# Designing a minibinder against a FlgD/Vpr Ig-like domain

A β-sheet face offers a helical binder little to grip: nonpolar side chains must be covered without stranding the charges and backbone groups beside them. That was the problem posed by the FlgD/Vpr Ig-like domain-containing protein from a candidate division KSB1 bacterium. All structures and binding effects here were computed, and however plausible, none was measured.

Target sequence: MARRLHDPGDLPKSFDDEEVISDQSPVTSYELSQNYPNPFNPSTTISFQLPVISEVLLSIFNTNGQLVKKLAAGEMGPGRHNLVWDATDARGQRVASGVYLYVLKAGDPSAGSGRGFTAQRKLVLMK

Starting minibinder, 94 residues: SMREFIEEQMEEDEEMLEEVREAFEERVRRDNTERIRELRREYRRIERELENDIEGMRRFLRRDASEEELEEFYLEKFIPRGIRAFLLEDEVEQ

The two are predicted to dock like this:
């Protein structure tokens, strides 16, 4: 399942996972990919794409909007990135089966502008 | 467009629901009867959450709404309040 590429008329929730970091192909857009495997147990890989050096925050939430875990925080270079979630919370405890959301917030590291990229997707843990 | 975006989200949820159903059937074939009650409860909870989102998006897509109204509704209905707050905060690691 592919999401549409980001364009000026739409909000930034586009998907295109043809890019990989080792490919060295130019990455031209922010993207958040569907995790794989899904449904998953015990772990899943979340992939995303940055067109430029970016300040990144990628976090897992439950469907009530409560933070479960921060998977990545800080400055990251351009290219494709992969993170693994092992279905644990910030204390290292495995969470219950269910639907969760992973949320990517990425943008210009020099300013707190409202022009950053945000995206979110669902994943399903089935122990 | 927001309408196209919401259609894509609904399709993704429909596919996810099918994958969940297949995974449940496979688990029932492998697990003993004592575990099946818990699996069914977990499956029904997941299924219900996905079905509710799908139905909500379907109902919303039937409305004659502007792109701005579609966006506002999607954010209010399908982005939990805590996540919306997170997205608005400037919590970049120092």
């Amino acid at each position: 399942m592919a999401r549409r590429l980001h364009d000026p008329g739409d909000l930034p929730k586009s998907f295109d996972d043809e890019e990989v970091i080792s490919d060295q192909s130019p990455v031209t857009s922010y993207e958040l990919s569907q995790n794989y495997p899904n449904p998953f147990n015990p772990s899943t890989t979340i992939s995303f794409q940055l067109p430029v050096i970016s300040e990144v925050l990628l976090s897992i939430f439950n469907t009530n909007g409560q933070l479960v875990k921060k998977l990545a925080a800080g400055e990251m270079g351009p290219g494709r990135h992969n993170l693994v979630w092992d279905a644990t919370d910030a204390r290292g405890q495995r969470v219950a089966s269910g639907v969760y959301l992973y949320v990517l917030k990425a943008g210009d590291p020099s300013a707190g502008s409202g022009r950053g990229f945000t995206a979110q997707r669902k994943l399903v843990l089935m122990k | 467009s927001m309408r196209e975006f919401i259609e894509e989200q609904m399709e993704e949820d429909e596919e996810m629901l099918e994958e969940v159903r297949e995974a449940f059937e496979e688990r029932v074939r492998r697990d003993n009867t004592e575990r099946i009650r818990e699996l069914r409860r977990e499956y029904r909870r997941i299924e219900r959450e996905l079905e509710n989102d799908i139905e909500g998006m379907r109902r919303f897509l039937r409305r004659d709404a502007s792109e701005e109204e579609l966006e506002e509704f999607y954010l209010e209905k399908f982005i939990p309040r805590g996540i919306r707050a997170f997205l608005l905060e400037d919590e970049v690691e120092q």

Each mutant was made from the baseline, the best design up to that point, and compared with it.

## The central strands and their rim

Aspartate in place of Glu42, together with tyrosine in place of Glu49, was predicted to stabilize the complex, and this mutant became the baseline. Asp42 still lay against target Ser97 but lacked glutamate's hydrogen bond to it. Glu49 had touched only target Val99, whereas Tyr49 also reached Thr63 and Lys122. An aromatic ring plausibly covered this partly nonpolar patch better than a carboxylate, although the pose shifted and neither substitution was tested alone.

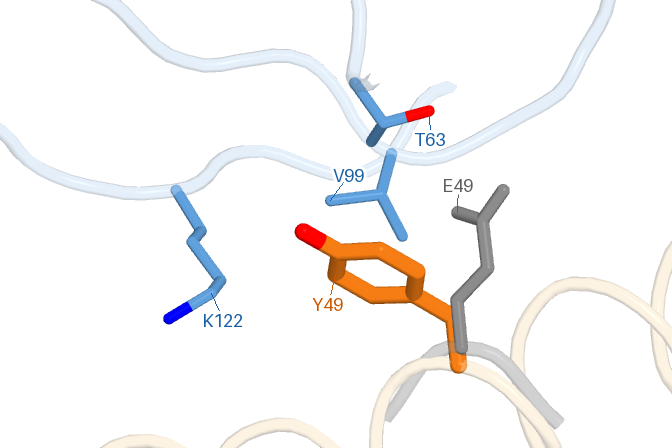
Tyrosine in place of Glu49 beside target Thr63, Val99 and Lys122, with the old side chain gray, the new one orange and the target's residues blue. These views use one predicted model apiece and draw its polar contacts as dashes; the description keeps to bonds found in a majority of the models.

With glutamine in place of Glu19 and serine in place of Ile79, predicted binding was essentially unchanged. Position 19, in helix 1, only grazed target Asn38 and Pro39 either way. In a binder loop, Ser79 traded isoleucine's packing against target Gln120 for a hydrogen bond, perhaps an even exchange.

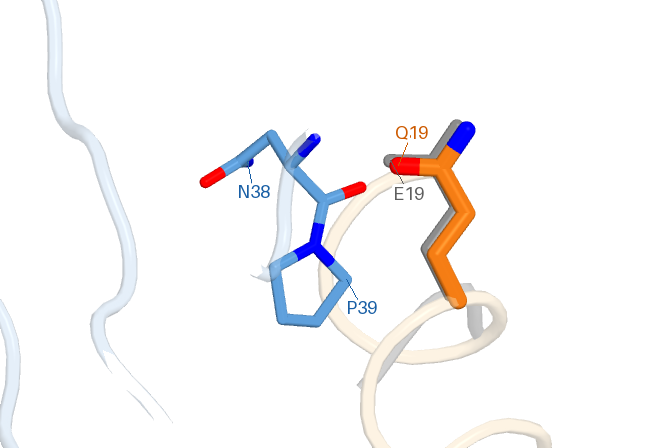
Glutamine in place of Glu19, with target Asn38 and Pro39.

A mutant with methionine in place of Leu39 and asparagine in place of Tyr49 ranked lower. Binder position 39 hardly reached target Lys127 before or after. Asn49 kept target Val99 but lost Thr63 and Lys122, making the missing ring the likelier cause.

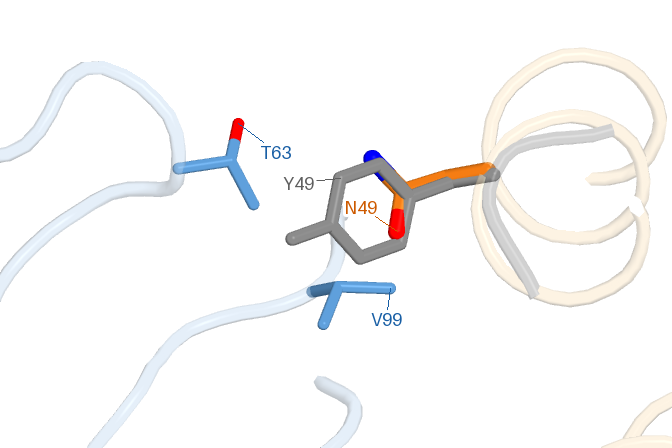
Asparagine in place of Tyr49 near target Thr63 and Val99, with the old binder laid onto the new pose.

Arginine in place of Glu19 was predicted to be neutral. The pose moved, but the side chain still only brushed target Asn38 and Pro39, which probably explained the indifference to reversing its charge.

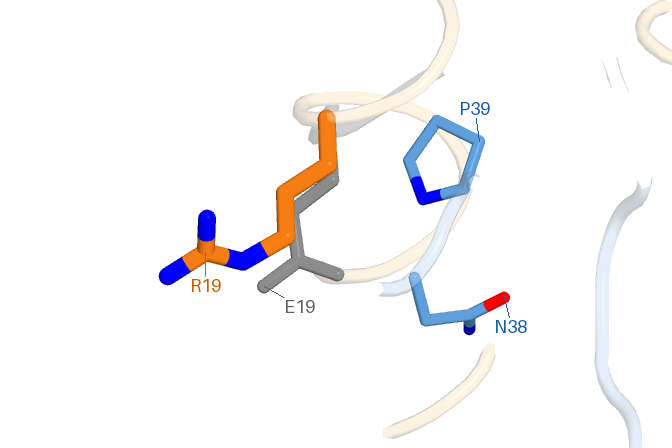
Arginine in place of Glu19, with target Asn38 and Pro39.

Methionine in place of Ala23 ranked about level with the baseline. The longer helix 1 side chain retained target Pro39 and added Met126, yet covering more of this rim brought no evident gain.

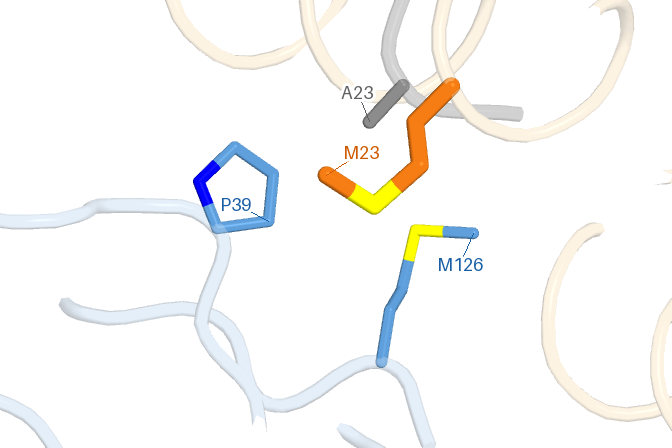
Methionine in place of Ala23, with target Pro39 and Met126.

Glutamate in place of Ile46 was predicted to destabilize the complex severely. From helix 2, isoleucine had packed against target Gly98, Val99 and Val124. Glutamate kept Gly98, reached Met126 and hydrogen-bonded to the Val99 backbone, but gave up packing on both valines. One hydrogen bond was probably poor payment for stripping water from a carboxylate on this nonpolar surface.

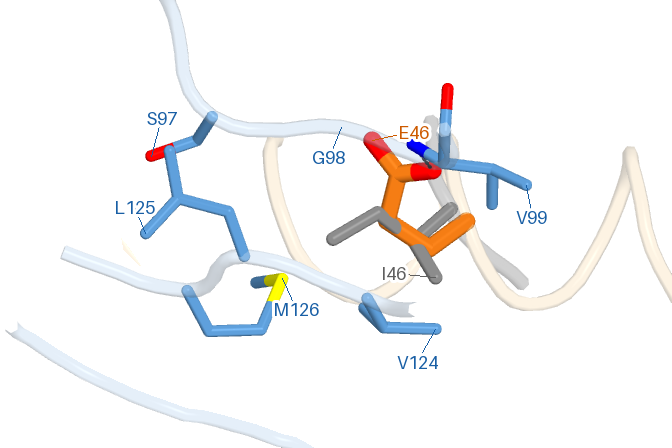
Glutamate in place of Ile46, with target Ser97 to Val99 and Val124 to Met126.

Aspartate in place of Met16 underperformed in silico. Methionine, in helix 1, had lain across target Lys122 and Val124; aspartate left both and hydrogen-bonded to Asn38. A lysine's hydrocarbon stem is itself a packing surface, and a short, charged side chain seemed ill suited to covering it.

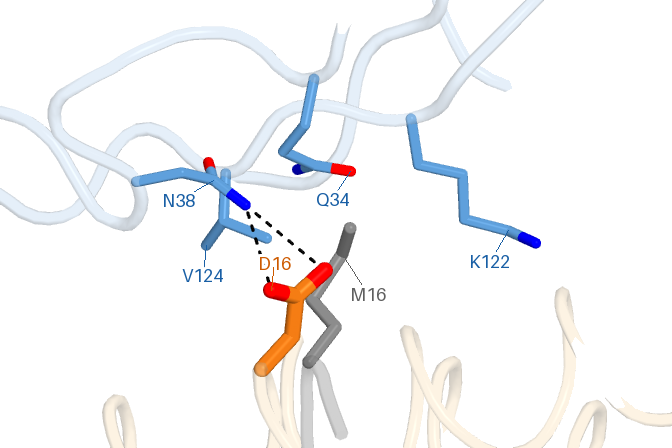
Aspartate in place of Met16, with target Gln34, Asn38, Lys122 and Val124.

## Helix 4 and the Gly65 loop

Leucine in place of Gly82 left predicted binding about the same. A glancing approach to target Gly65 became a packing contact, but a loop glycine offers little surface to bury.

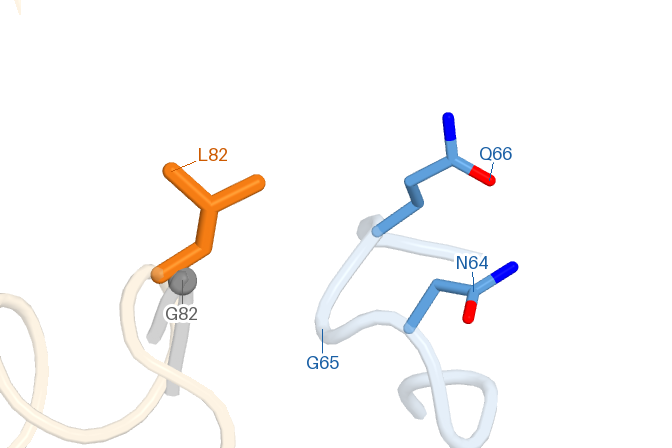
Leucine in place of Gly82, with target Asn64, Gly65 and Gln66.

## Helix 1 and its neighbors

Aspartate in place of Met16, now combined with histidine in place of Arg45, was predicted to be strongly deleterious. Asp16 again exchanged target Lys122 and Val124 for a hydrogen bond to Asn38. In helix 2, Arg45 had hydrogen-bonded to the backbone of target Ser97, while the shorter histidine found no stable partner. The drop exceeded that for Asp16 alone, suggesting that the arginine contributed too.

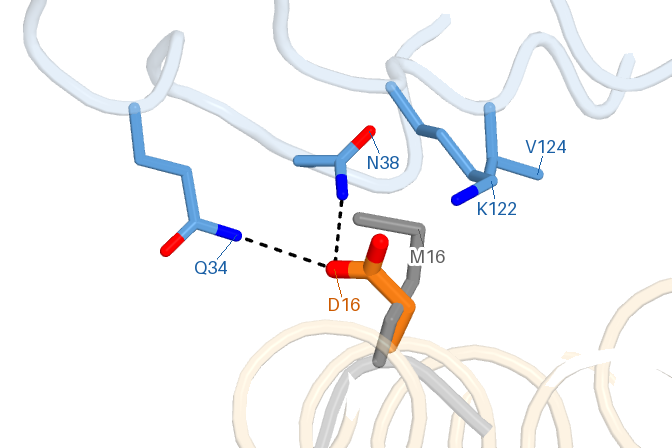
Aspartate in place of Met16 in the double mutant, with target Gln34, Asn38, Lys122 and Val124.

Arginine in place of Glu8 outperformed the baseline in silico and was carried forward. Glutamate had made no lasting target contact, whereas arginine packed against target Asp7 and formed a salt bridge with it. Binder Phe5 and Leu87 also gained contacts with target Asp7 and Leu5, respectively. The complementary charge may have helped draw the target's N-terminal segment against the binder.

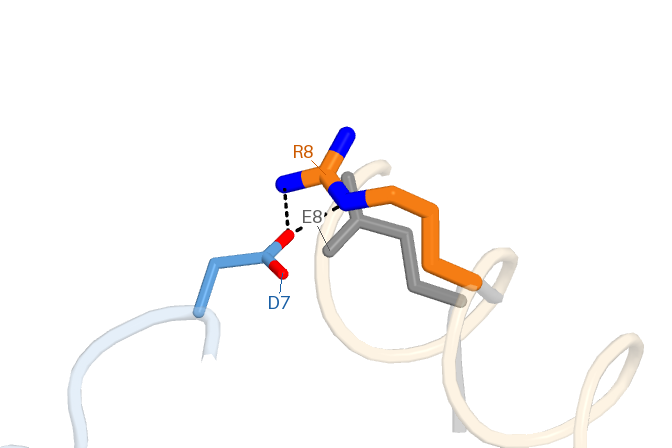
Arginine in place of Glu8, with target Asp7.

Predicted binding was sharply reduced by lysine in place of Arg8 together with tryptophan in place of Val20. Although still positive, Lys8 did not hold target Asp7, and binder contacts with target Arg4 and Leu5 also disappeared. Trp20 kept valine's partners, target Pro39 and Val124, and added Met126. The lost salt bridge, crowding by the large indole, or both could have been responsible.

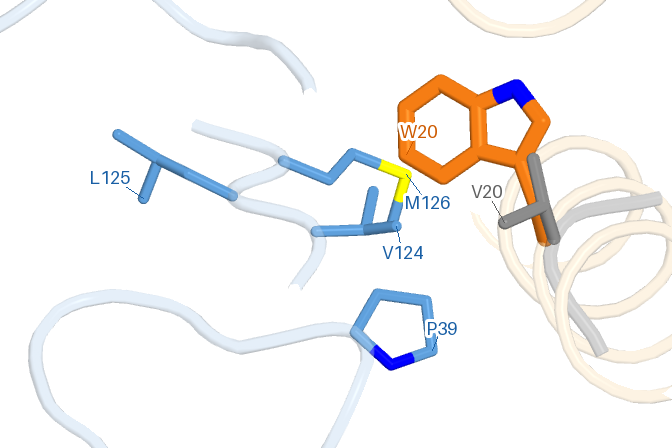
Tryptophan in place of Val20, with target Pro39, Val124, Leu125 and Met126.

## Helix 4 and the adjoining loop

Valine in place of Ile83 was predicted to be neutral. One carbon shorter, it stayed on target Phe61 but no longer reached Leu101, a contact that was apparently dispensable.

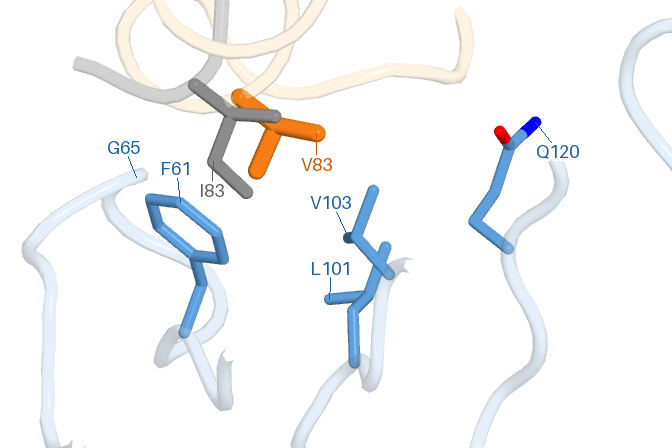
Valine in place of Ile83, with target Phe61, Gly65, Leu101, Val103 and Gln120.

Methionine in place of Leu87 also ranked close to the baseline. It kept target Thr118 and exchanged Leu5 for Val103 and Gln120, so the flexible chain may simply have found comparable packing.

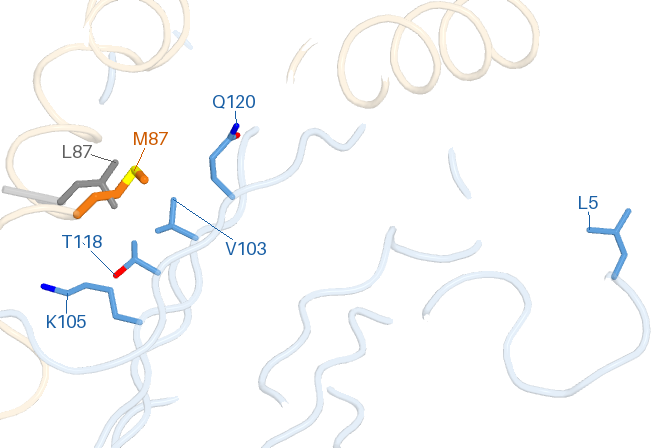
Methionine in place of Leu87, with target Leu5, Val103, Lys105, Thr118 and Gln120.

Glutamate in place of Arg27, paired with valine in place of Pro80, was predicted to destabilize the complex. At the far end of helix 1, arginine had donated a hydrogen bond to the backbone of target Lys127, a role a carboxylate cannot fill. Val80 touched target Gly65 instead of Thr63 and lacked proline's constraint on the loop. Binder Arg8 also lost its salt bridge, and the cost could not be assigned to either substitution.

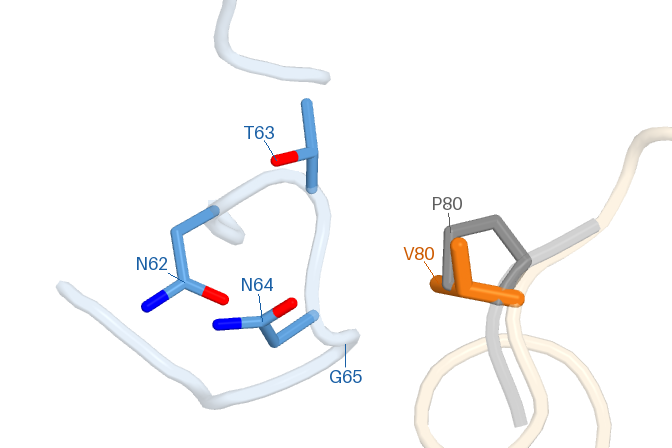
Valine in place of Pro80, with target Asn62, Thr63, Asn64 and Gly65.

## Helix 1 near target Asn38

Asparagine in place of Glu19 with glycine in place of Thr33 made no appreciable difference to predicted binding. Position 19 again skimmed target Asn38 and Pro39, and position 33, in helix 2, had no persistent target contact in either form.

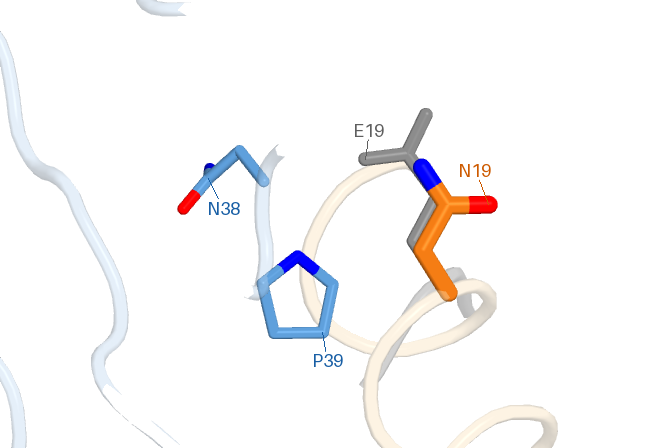
Asparagine in place of Glu19, with target Asn38 and Pro39.

Glycine in place of Met16 ranked lower. Packing against target Lys122 and Val124 vanished, as did the salt bridge from binder Arg8. Glycine may also have loosened the helix, but the simplest inference covering both glycine and aspartate was that methionine's nonpolar reach mattered.

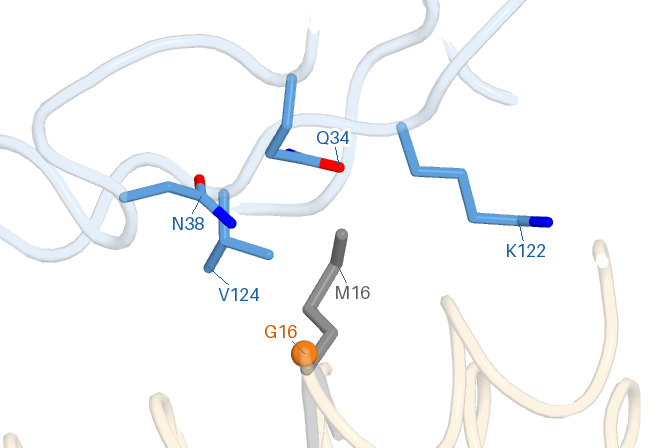
Glycine in place of Met16, with target Gln34, Asn38, Lys122 and Val124.

## The assembled interface

The best design carried arginine in place of Glu8, aspartate in place of Glu42 and tyrosine in place of Glu49. It ranked far higher than the starting design, and its interface was predicted with confidence.

Final sequence: SMREFIERQMEEDEEMLEEVREAFEERVRRDNTERIRELRRDYRRIERYLENDIEGMRRFLRRDASEEELEEFYLEKFIPRGIRAFLLEDEVEQ

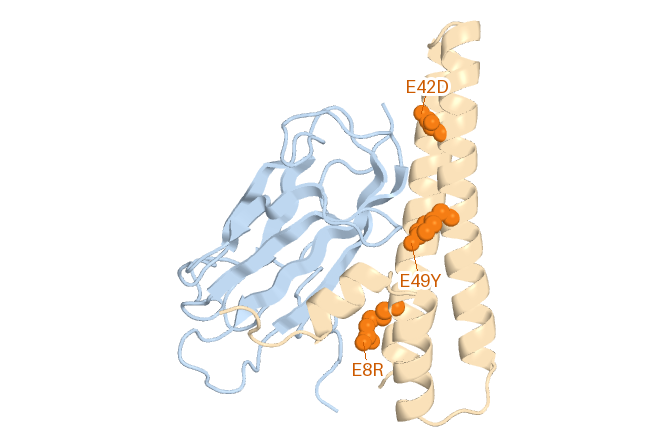
The whole final complex, target pale blue and binder pale orange, with side chains that differ from the start as orange spheres.

The predictions favored nonpolar side chains at binder positions 16 and 46, covering target Val99, Val124 and the stem of Lys122, and probably an aromatic ring at 49. Around that center they favored arginine at 8, opposite target Asp7, and less certainly at 27 and 45, within reach of the target backbone. Binder Glu12 paired with target Arg121, binder Asp13 and Asp53 with target Lys122, and binder Phe86 covered target Leu57, Phe61 and Val103, although these positions were never varied.

Binder position 19 accepted varied polar side chains, 83 and 87 tolerated conservative nonpolar substitutions, and added bulk at 23 or 82 earned nothing. The predictions argued against carboxylates at 16 or 46, even with a new hydrogen bond, and against removing the side chain at 16. More tentatively, they discouraged a large ring at 20 and lysine as a stand-in for Arg8.